Much of this site on pyridoxal kinase is nonpolar, yet charged side chains and backbone groups lie among its oily patches. A binder faces the problem of covering that surface while compensating polar groups for the water they lose. Nothing here is measured in a laboratory: every structure and outcome is computed.

Target sequence: MSAVEEALRKERNKRVLSIQSHVVHGYAGNKASVFPLQINGFEVDPINSVQFSNHAGNVEFLNLPTRYKHVKGQRLTDVELTELYEGLKLNEINEYSYILTGYCGNVSFLKKIADIITDLKNNDPNVMFVCDPVMGDNGKYYVPKDLLPVYRDVIVPMADVLTPNAFELGYCE

Starting minibinder, 63 residues: GKKIIIILLLSDKNPDSILLGPFKEDDKDYLKLILLFEDGSTQIVIIDIEKREIVYQEFKKKN

Modelled complex:
Amino acid sequence: MSAVEEALRKERNKRVLSIQSHVVHGYAGNKASVFPLQINGFEVDPINSVQFSNHAGNVEFLNLPTRYKHVKGQRLTDVELTELYEGLKLNEINEYSYILTGYCGNVSFLKKIADIITDLKNNDPNVMFVCDPVMGDNGKYYVPKDLLPVYRDVIVPMADVLTPNAFELGYCE
Amino acid sequence: GKKIIIILLLSDKNPDSILLGPFKEDDKDYLKLILLFEDGSTQIVIIDIEKREIVYQEFKKKN
Repeated sequence: MSAVEEALRKERNKRVLSIQSHVVHGYAGNKASVFPLQINGFEVDPINSVQFSNHAGNVEFLNLPTRYKHVKGQRLTDVELTELYEGLKLNEINEYSYILTGYCGNVSFLKKIADIITDLKNNDPNVMFVCDPVMGDNGKYYVPKDLLPVYRDVIVPMADVLTPNAFELGYCE
Repeated sequence: GKKIIIILLLSDKNPDSILLGPFKEDDKDYLKLILLFEDGSTQIVIIDIEKREIVYQEFKKKN
């Protein structure tokens, strides 16, 4: 047994494509999860669906108590997501054990996520898709309602693990 | 098709982040999920990957 053999075995079993938010100040999405995953031996490839200055309070993105009065930043487009994934694929480094997704604010981006999941599962049917199907809570939607059919009809059927709250559960059956 | 593992959130909020922790015990593969909520509460779930079953859950409120 060698340290090299153990490292290679560890590396093969622990690759994550993580498509989540990023914040400059604070901890949410990829900002909160990437470092703990790396400490636990994951190779994490983060794609930041948004880069915001901070947590969004009652802004369109999250339904949180107002902690900050302003939020600024960038949203990754479906075209930019496509380019990033194409780069991973052309270099043959688009191979993962886990795919993790969270909040998504528009249909075209969510559909591109679906295309990426399909491609990855076609290459390795053992990849596990862990999906947080963020739609809303307590009768209120956080996302445009045109996302709901895409979650129900496209994303949920591909998922291996779903983390819905009670409000979202009806779209996961 | 494969069974979908549904983890019902034990908070009425959505998680800020999800941490994954795959591990092996007695040559069996498990996946630990840690769901972190903005109010500081956490939900921990452990999944038996082969059986596609939840084998442990815990919810811990802050305050």

Mutations are always in the binder. Each variant is made from and compared with the running best, initially the starting design.

What does L31I/E38Q do, when strand residue L31 touches target Y98 and loop residue E38 has no lasting partner?

Prediction: The pair is predicted to destabilize the complex. I31 retains Y98, and Q38 hydrogen-bonds to the target backbone at N58 and E60. Nonpolar contacts with target M128 and V130 disappear elsewhere, perhaps outweighing those gains.

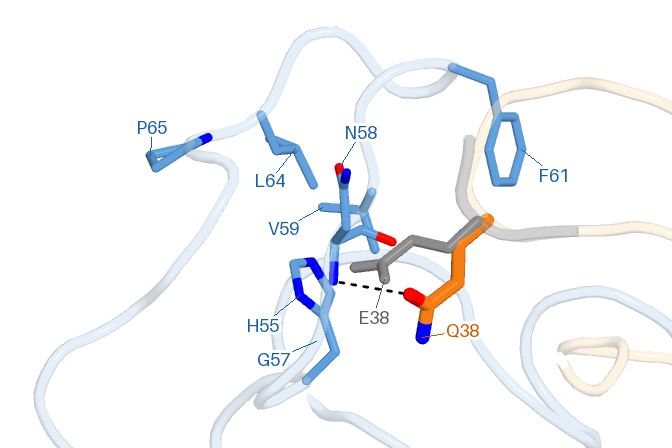
E38Q near target G57, N58 and F61, with the old side chain gray, the new one orange and target residues blue. The close-ups each come from a single predicted structure, whose polar contacts are dashed; the text counts only contacts that most of the models share.

How does L20A fare, at a strand position lying against target Y98, L100 and V130?

Prediction: Severe destabilization is expected, and the binder cannot be placed reliably. Alanine is probably too short to cover this hydrophobic patch.

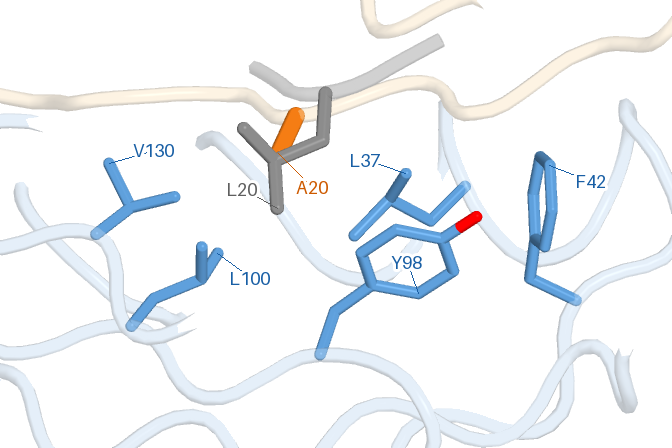
L20A with target L37, F42, Y98, L100 and V130.

What about L9I/N14F, in a loop where L9 lines target T163, P164 and N165, and N14 hydrogen-bonds to target N165 and E168?

Prediction: This variant is computed to destabilize the complex. I9 preserves leucine's contacts, while F14 trades the hydrogen bonds for contact with target Y142. That trade may be costly, though neither mutation is tested alone.

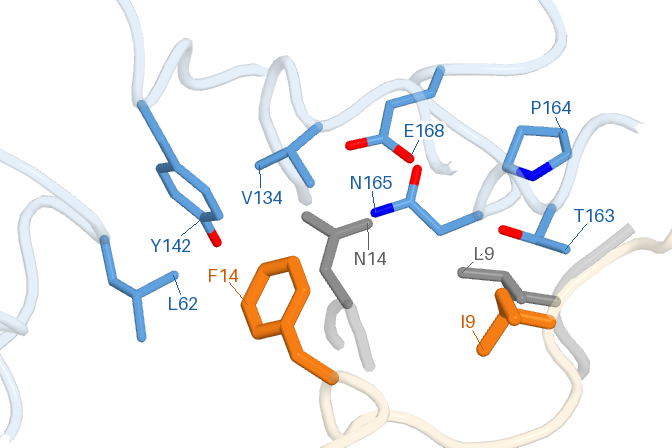
L9I/N14F with target Y142, T163, P164, N165 and E168.

Binder loop residue P15 rests against target D132. What follows from P15N?

Prediction: The modelled complex is greatly destabilized, with no dependable arrangement of the partners. Proline restricts the backbone and may hold this loop in shape.

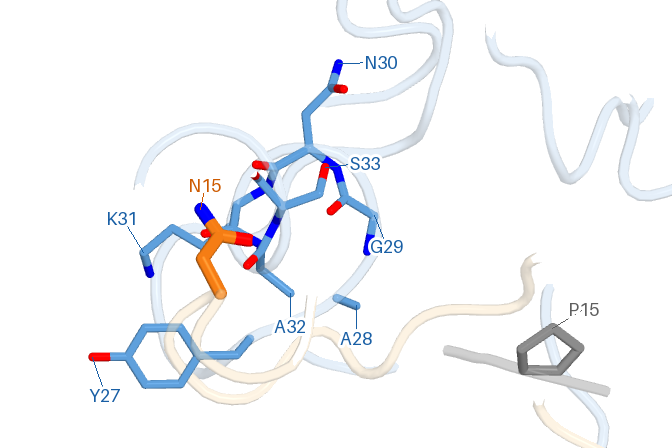
P15N laid onto the earlier design's pose, near target Y27 through S33.

What happens with the loop mutations K3I/L9E, given that K3 grazes target D160 and L9 covers target T163 through N165?

Prediction: Together they are expected to destabilize the complex. I3 reaches target L162, but E9 loses leucine's contacts, including a backbone hydrogen bond to target P164, and nearby backbone pairing shifts. A charge plausibly suits position 9 poorly, although K3I could contribute.

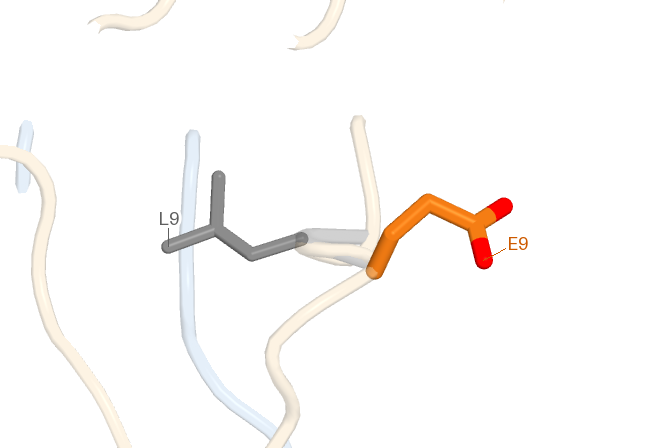
L9E, with the old binder laid onto the new pose and no target residue close enough to draw.

Binder strand residue P22 sits against target F42 and Y98. What does P22W do?

Prediction: Tryptophan is predicted to destabilize the complex. It meets target K14 instead of the aromatic pair, and contacts with target L100, V130 and T163 lapse elsewhere. The ring may be too large for proline's place.

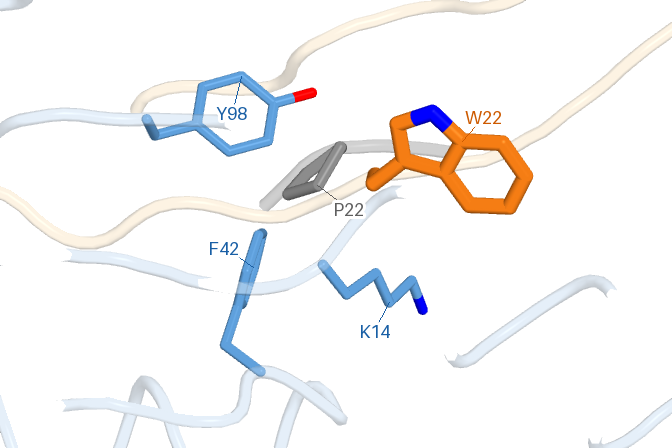
P22W with target K14, F42 and Y98.

Does S11E matter, at a loop position that only brushes target N165?

Prediction: It destabilizes the modelled complex. E11 remains just as peripheral, and binder S17 gains contact with target S33, so the contacts do not explain the result.

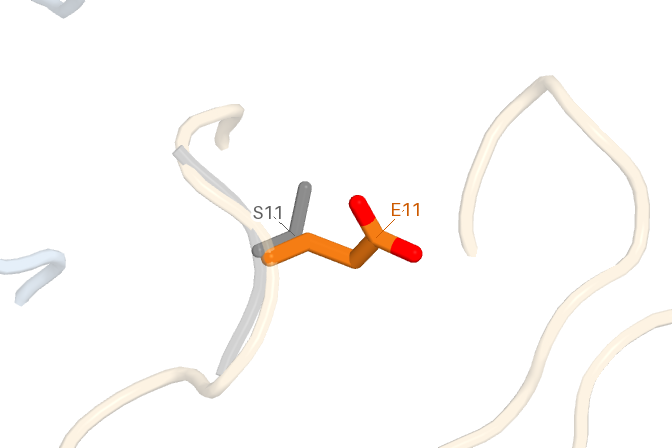
S11E, with no target residue near enough to draw.

What is the effect of L8W, where the loop leucine leans on target N165?

Prediction: A large loss of stability is predicted, and the binder's position becomes uncertain. Tryptophan's bulk might disturb the backbone pairing on either side.

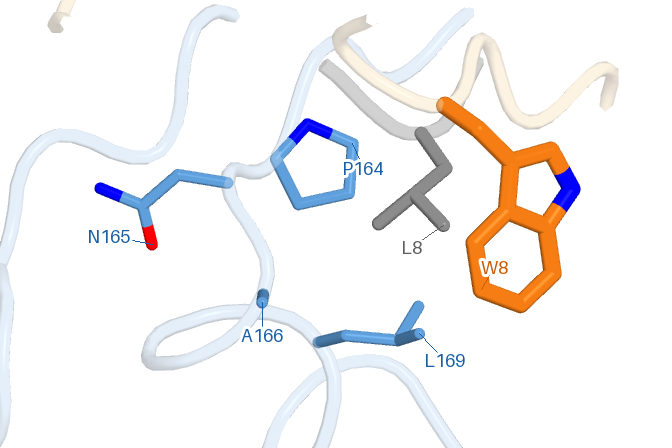
L8W with target P164, N165, A166 and L169.

Binder L35 reaches from the second strand to target T163. How does L35T compare?

Prediction: Threonine is computed to destabilize the complex. It makes no persistent target contact, and binder N14 loses its hydrogen bond to target N165. The shorter, more polar side chain probably leaves a gap.

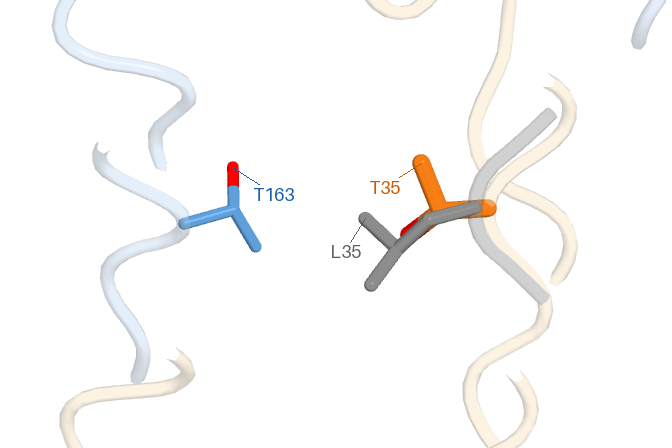
L35T with target T163.

What if P15E replaces the loop proline beside target D132?

Prediction: The complex is expected to be strongly destabilized, and no trustworthy placement emerges. Charge repulsion is possible, but neutral asparagine also fares badly, suggesting that losing proline is the shared cause.

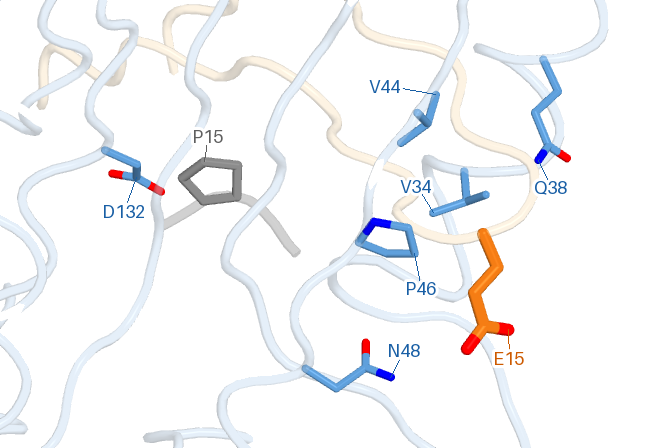
P15E laid onto the earlier design's pose, near target V34, Q38 and D132.

How does N14H affect the loop position that hydrogen-bonds to target N165 and E168?

Prediction: Histidine is predicted to stabilize the complex, and this variant becomes the running best. H14 hydrogen-bonds to target D132 and E168 and lies against V134. Its ring offers both surface contact and polar nitrogens, which likely suits this acidic spot. The phenylalanine tried earlier cannot form those bonds.

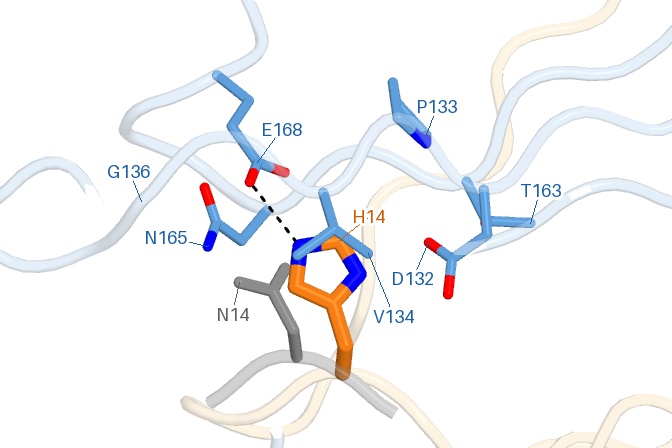
N14H with target D132, V134, N165 and E168.

Binder loop residue I4 now touches target V156 and L162. What does I4L change?

Prediction: Computed stability is essentially unchanged, so the mutation is not kept. L4 contacts target A159 through L162, apparently an even exchange between similar hydrophobic side chains.

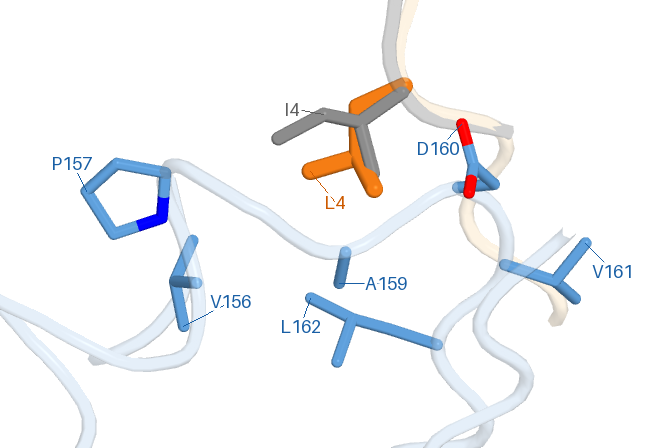
I4L with target V156, A159, D160, V161 and L162.

And I4P, replacing the same isoleucine beside target V156 and L162?

Prediction: Proline stabilizes the modelled complex and joins H14 in the running best. P4 touches target A159 and L162, binder I6 gains target C172, and binder D12 forms a backbone hydrogen bond with target N165. Since leucine makes no difference, proline's rigidity may help by positioning the adjoining backbone.

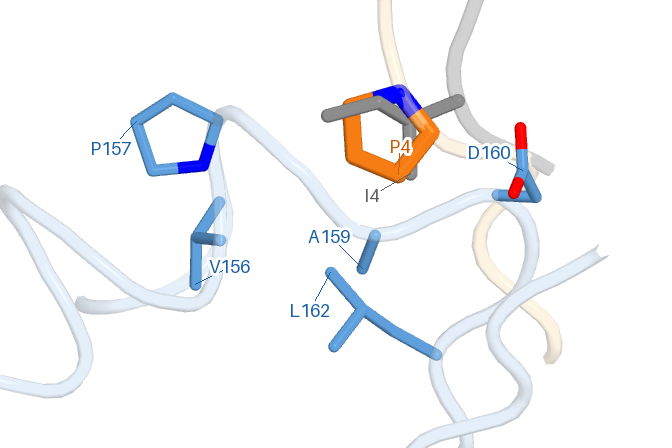
I4P with target V156, A159 and L162.

What comes of L9F, where the loop leucine runs along target T163, P164 and N165?

Prediction: Marked destabilization is predicted. F9 keeps those contacts and the backbone hydrogen bond, but the newly gained I6 and D12 interactions vanish, as does a salt bridge from binder K13 to target D137. Accommodating the ring may displace the surrounding loop.

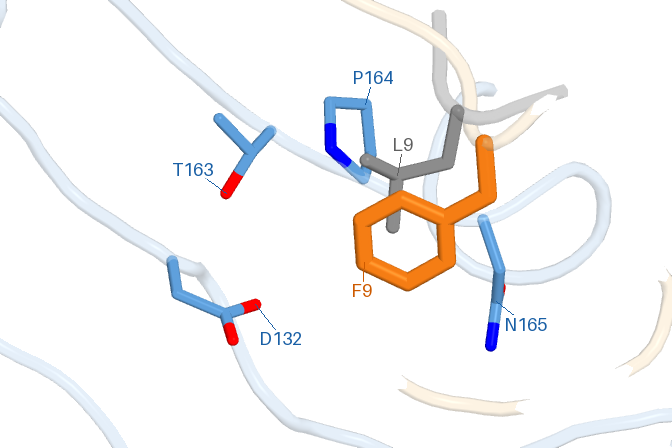
L9F with target D132, T163, P164 and N165.

Binder strand residue L20 now nestles among target L37, F42 and Y98. What does L20R do?

Prediction: Arginine is expected to destabilize the complex severely, leaving its geometry unresolved. Burying a charge here is probably costly. Taken with L20A, this suggests a need for both size and nonpolar character.

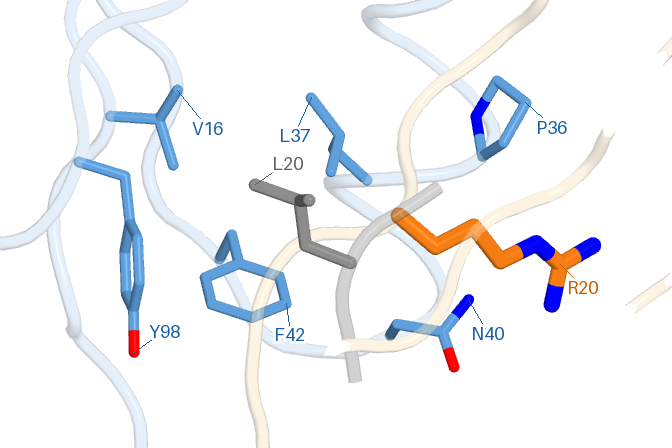
L20R with target L37, N40, F42 and Y98.

What happens when K13D reverses the charge of the loop lysine paired with target D137?

Prediction: The modelled complex is about as stable as before, and K13 stays. D13 loses the salt bridge, while another appears between binder E38 and target R67. Either the original bridge contributes little or the new one compensates.

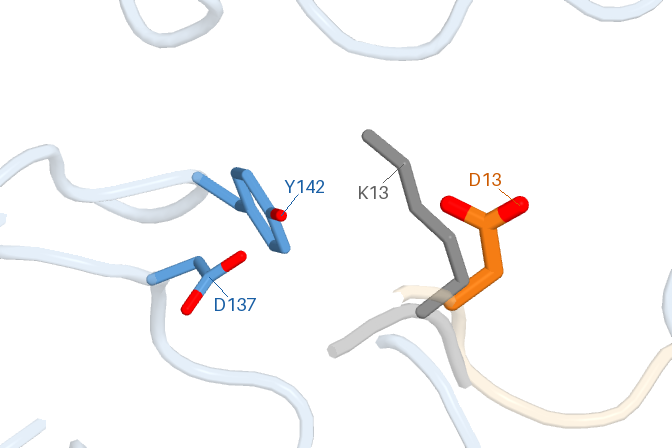
K13D with target D137 and Y142.

How does I7Q/S17A fare, when loop residue I7 touches target V161 and strand residue S17 touches target A32 and S33?

Prediction: The pair is computed to destabilize the complex greatly. Q7 keeps the backbone hydrogen bond to target L162 but loses V161, whereas A17 retains serine's contacts. Lost hydrophobic contact at position 7 is the likelier cause, though it is not isolated.

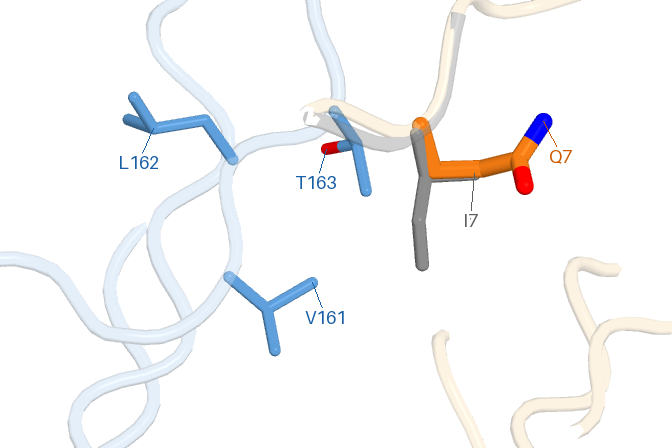
I7Q with target V161, L162 and T163.

What does D16Y/G21D do to the first strand, where D16 now skims target Y27, A28, G29 and A32, and G21 has no regular partner?

Prediction: The two are predicted to stabilize the complex, and both are kept. Y16 rests on target A32 and forms a backbone hydrogen bond with G29, while D21 hydrogen-bonds to target N40. Binder S17 and L20 add hydrogen bonds to target S33 and N40, respectively. The strand seems better seated along the target helix, though neither mutation can be credited alone.

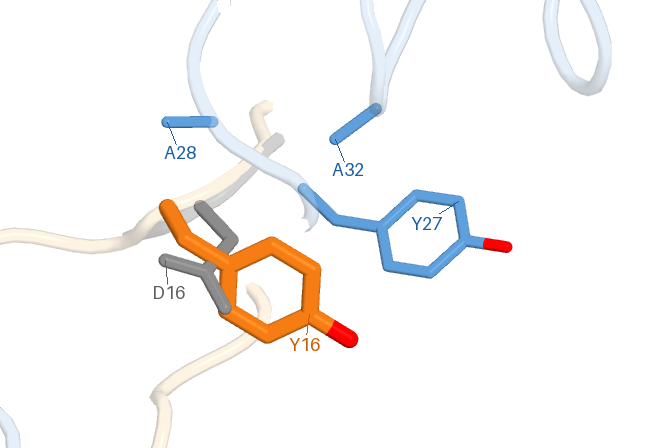
D16Y with target Y27, A28 and A32.

The overall best design carries I4P/N14H/D16Y/G21D. Its complex is predicted to be far more stable than the starting one, with a confidently modelled interface.

Final sequence: GKKPIIILLLSDKHPYSILLDPFKEDDKDYLKLILLFEDGSTQIVIIDIEKREIVYQEFKKKN

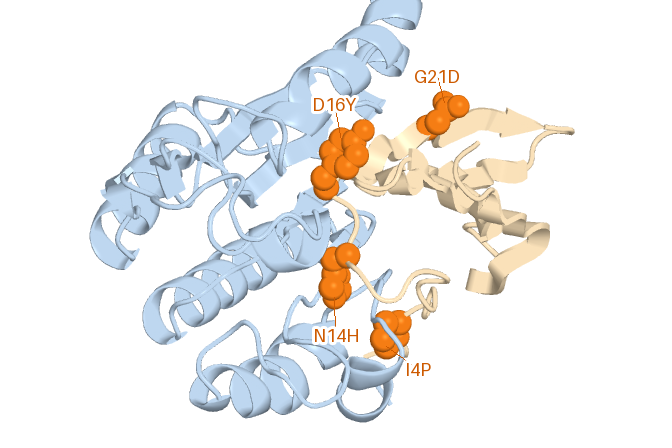
The final complex, with the target pale blue, the binder pale orange and side chains that differ from the start as orange spheres.

What, then, does this target want from a binder?

The predictions favor a nonpolar segment at binder positions 4 to 9 whose backbone pairs with target D160, L162 and P164, with proline at 4, isoleucine at 7 and leucines at 8 and 9. They also favor histidine at 14 to bridge target D132 and E168, followed by proline at 15. Binder L20 and P22 cover the patch around target F42 and Y98, leucine is preferred to threonine at 35, and Y16 and D21 together suit the stretch from target G29 to N40.

The predictions argue against large aromatics at binder positions 8, 9 and 22, a tiny or charged residue at 20, glutamate at 11, and replacing P15. Polar side chains at 7 and 9 also look unfavorable, though that evidence comes only from paired mutations.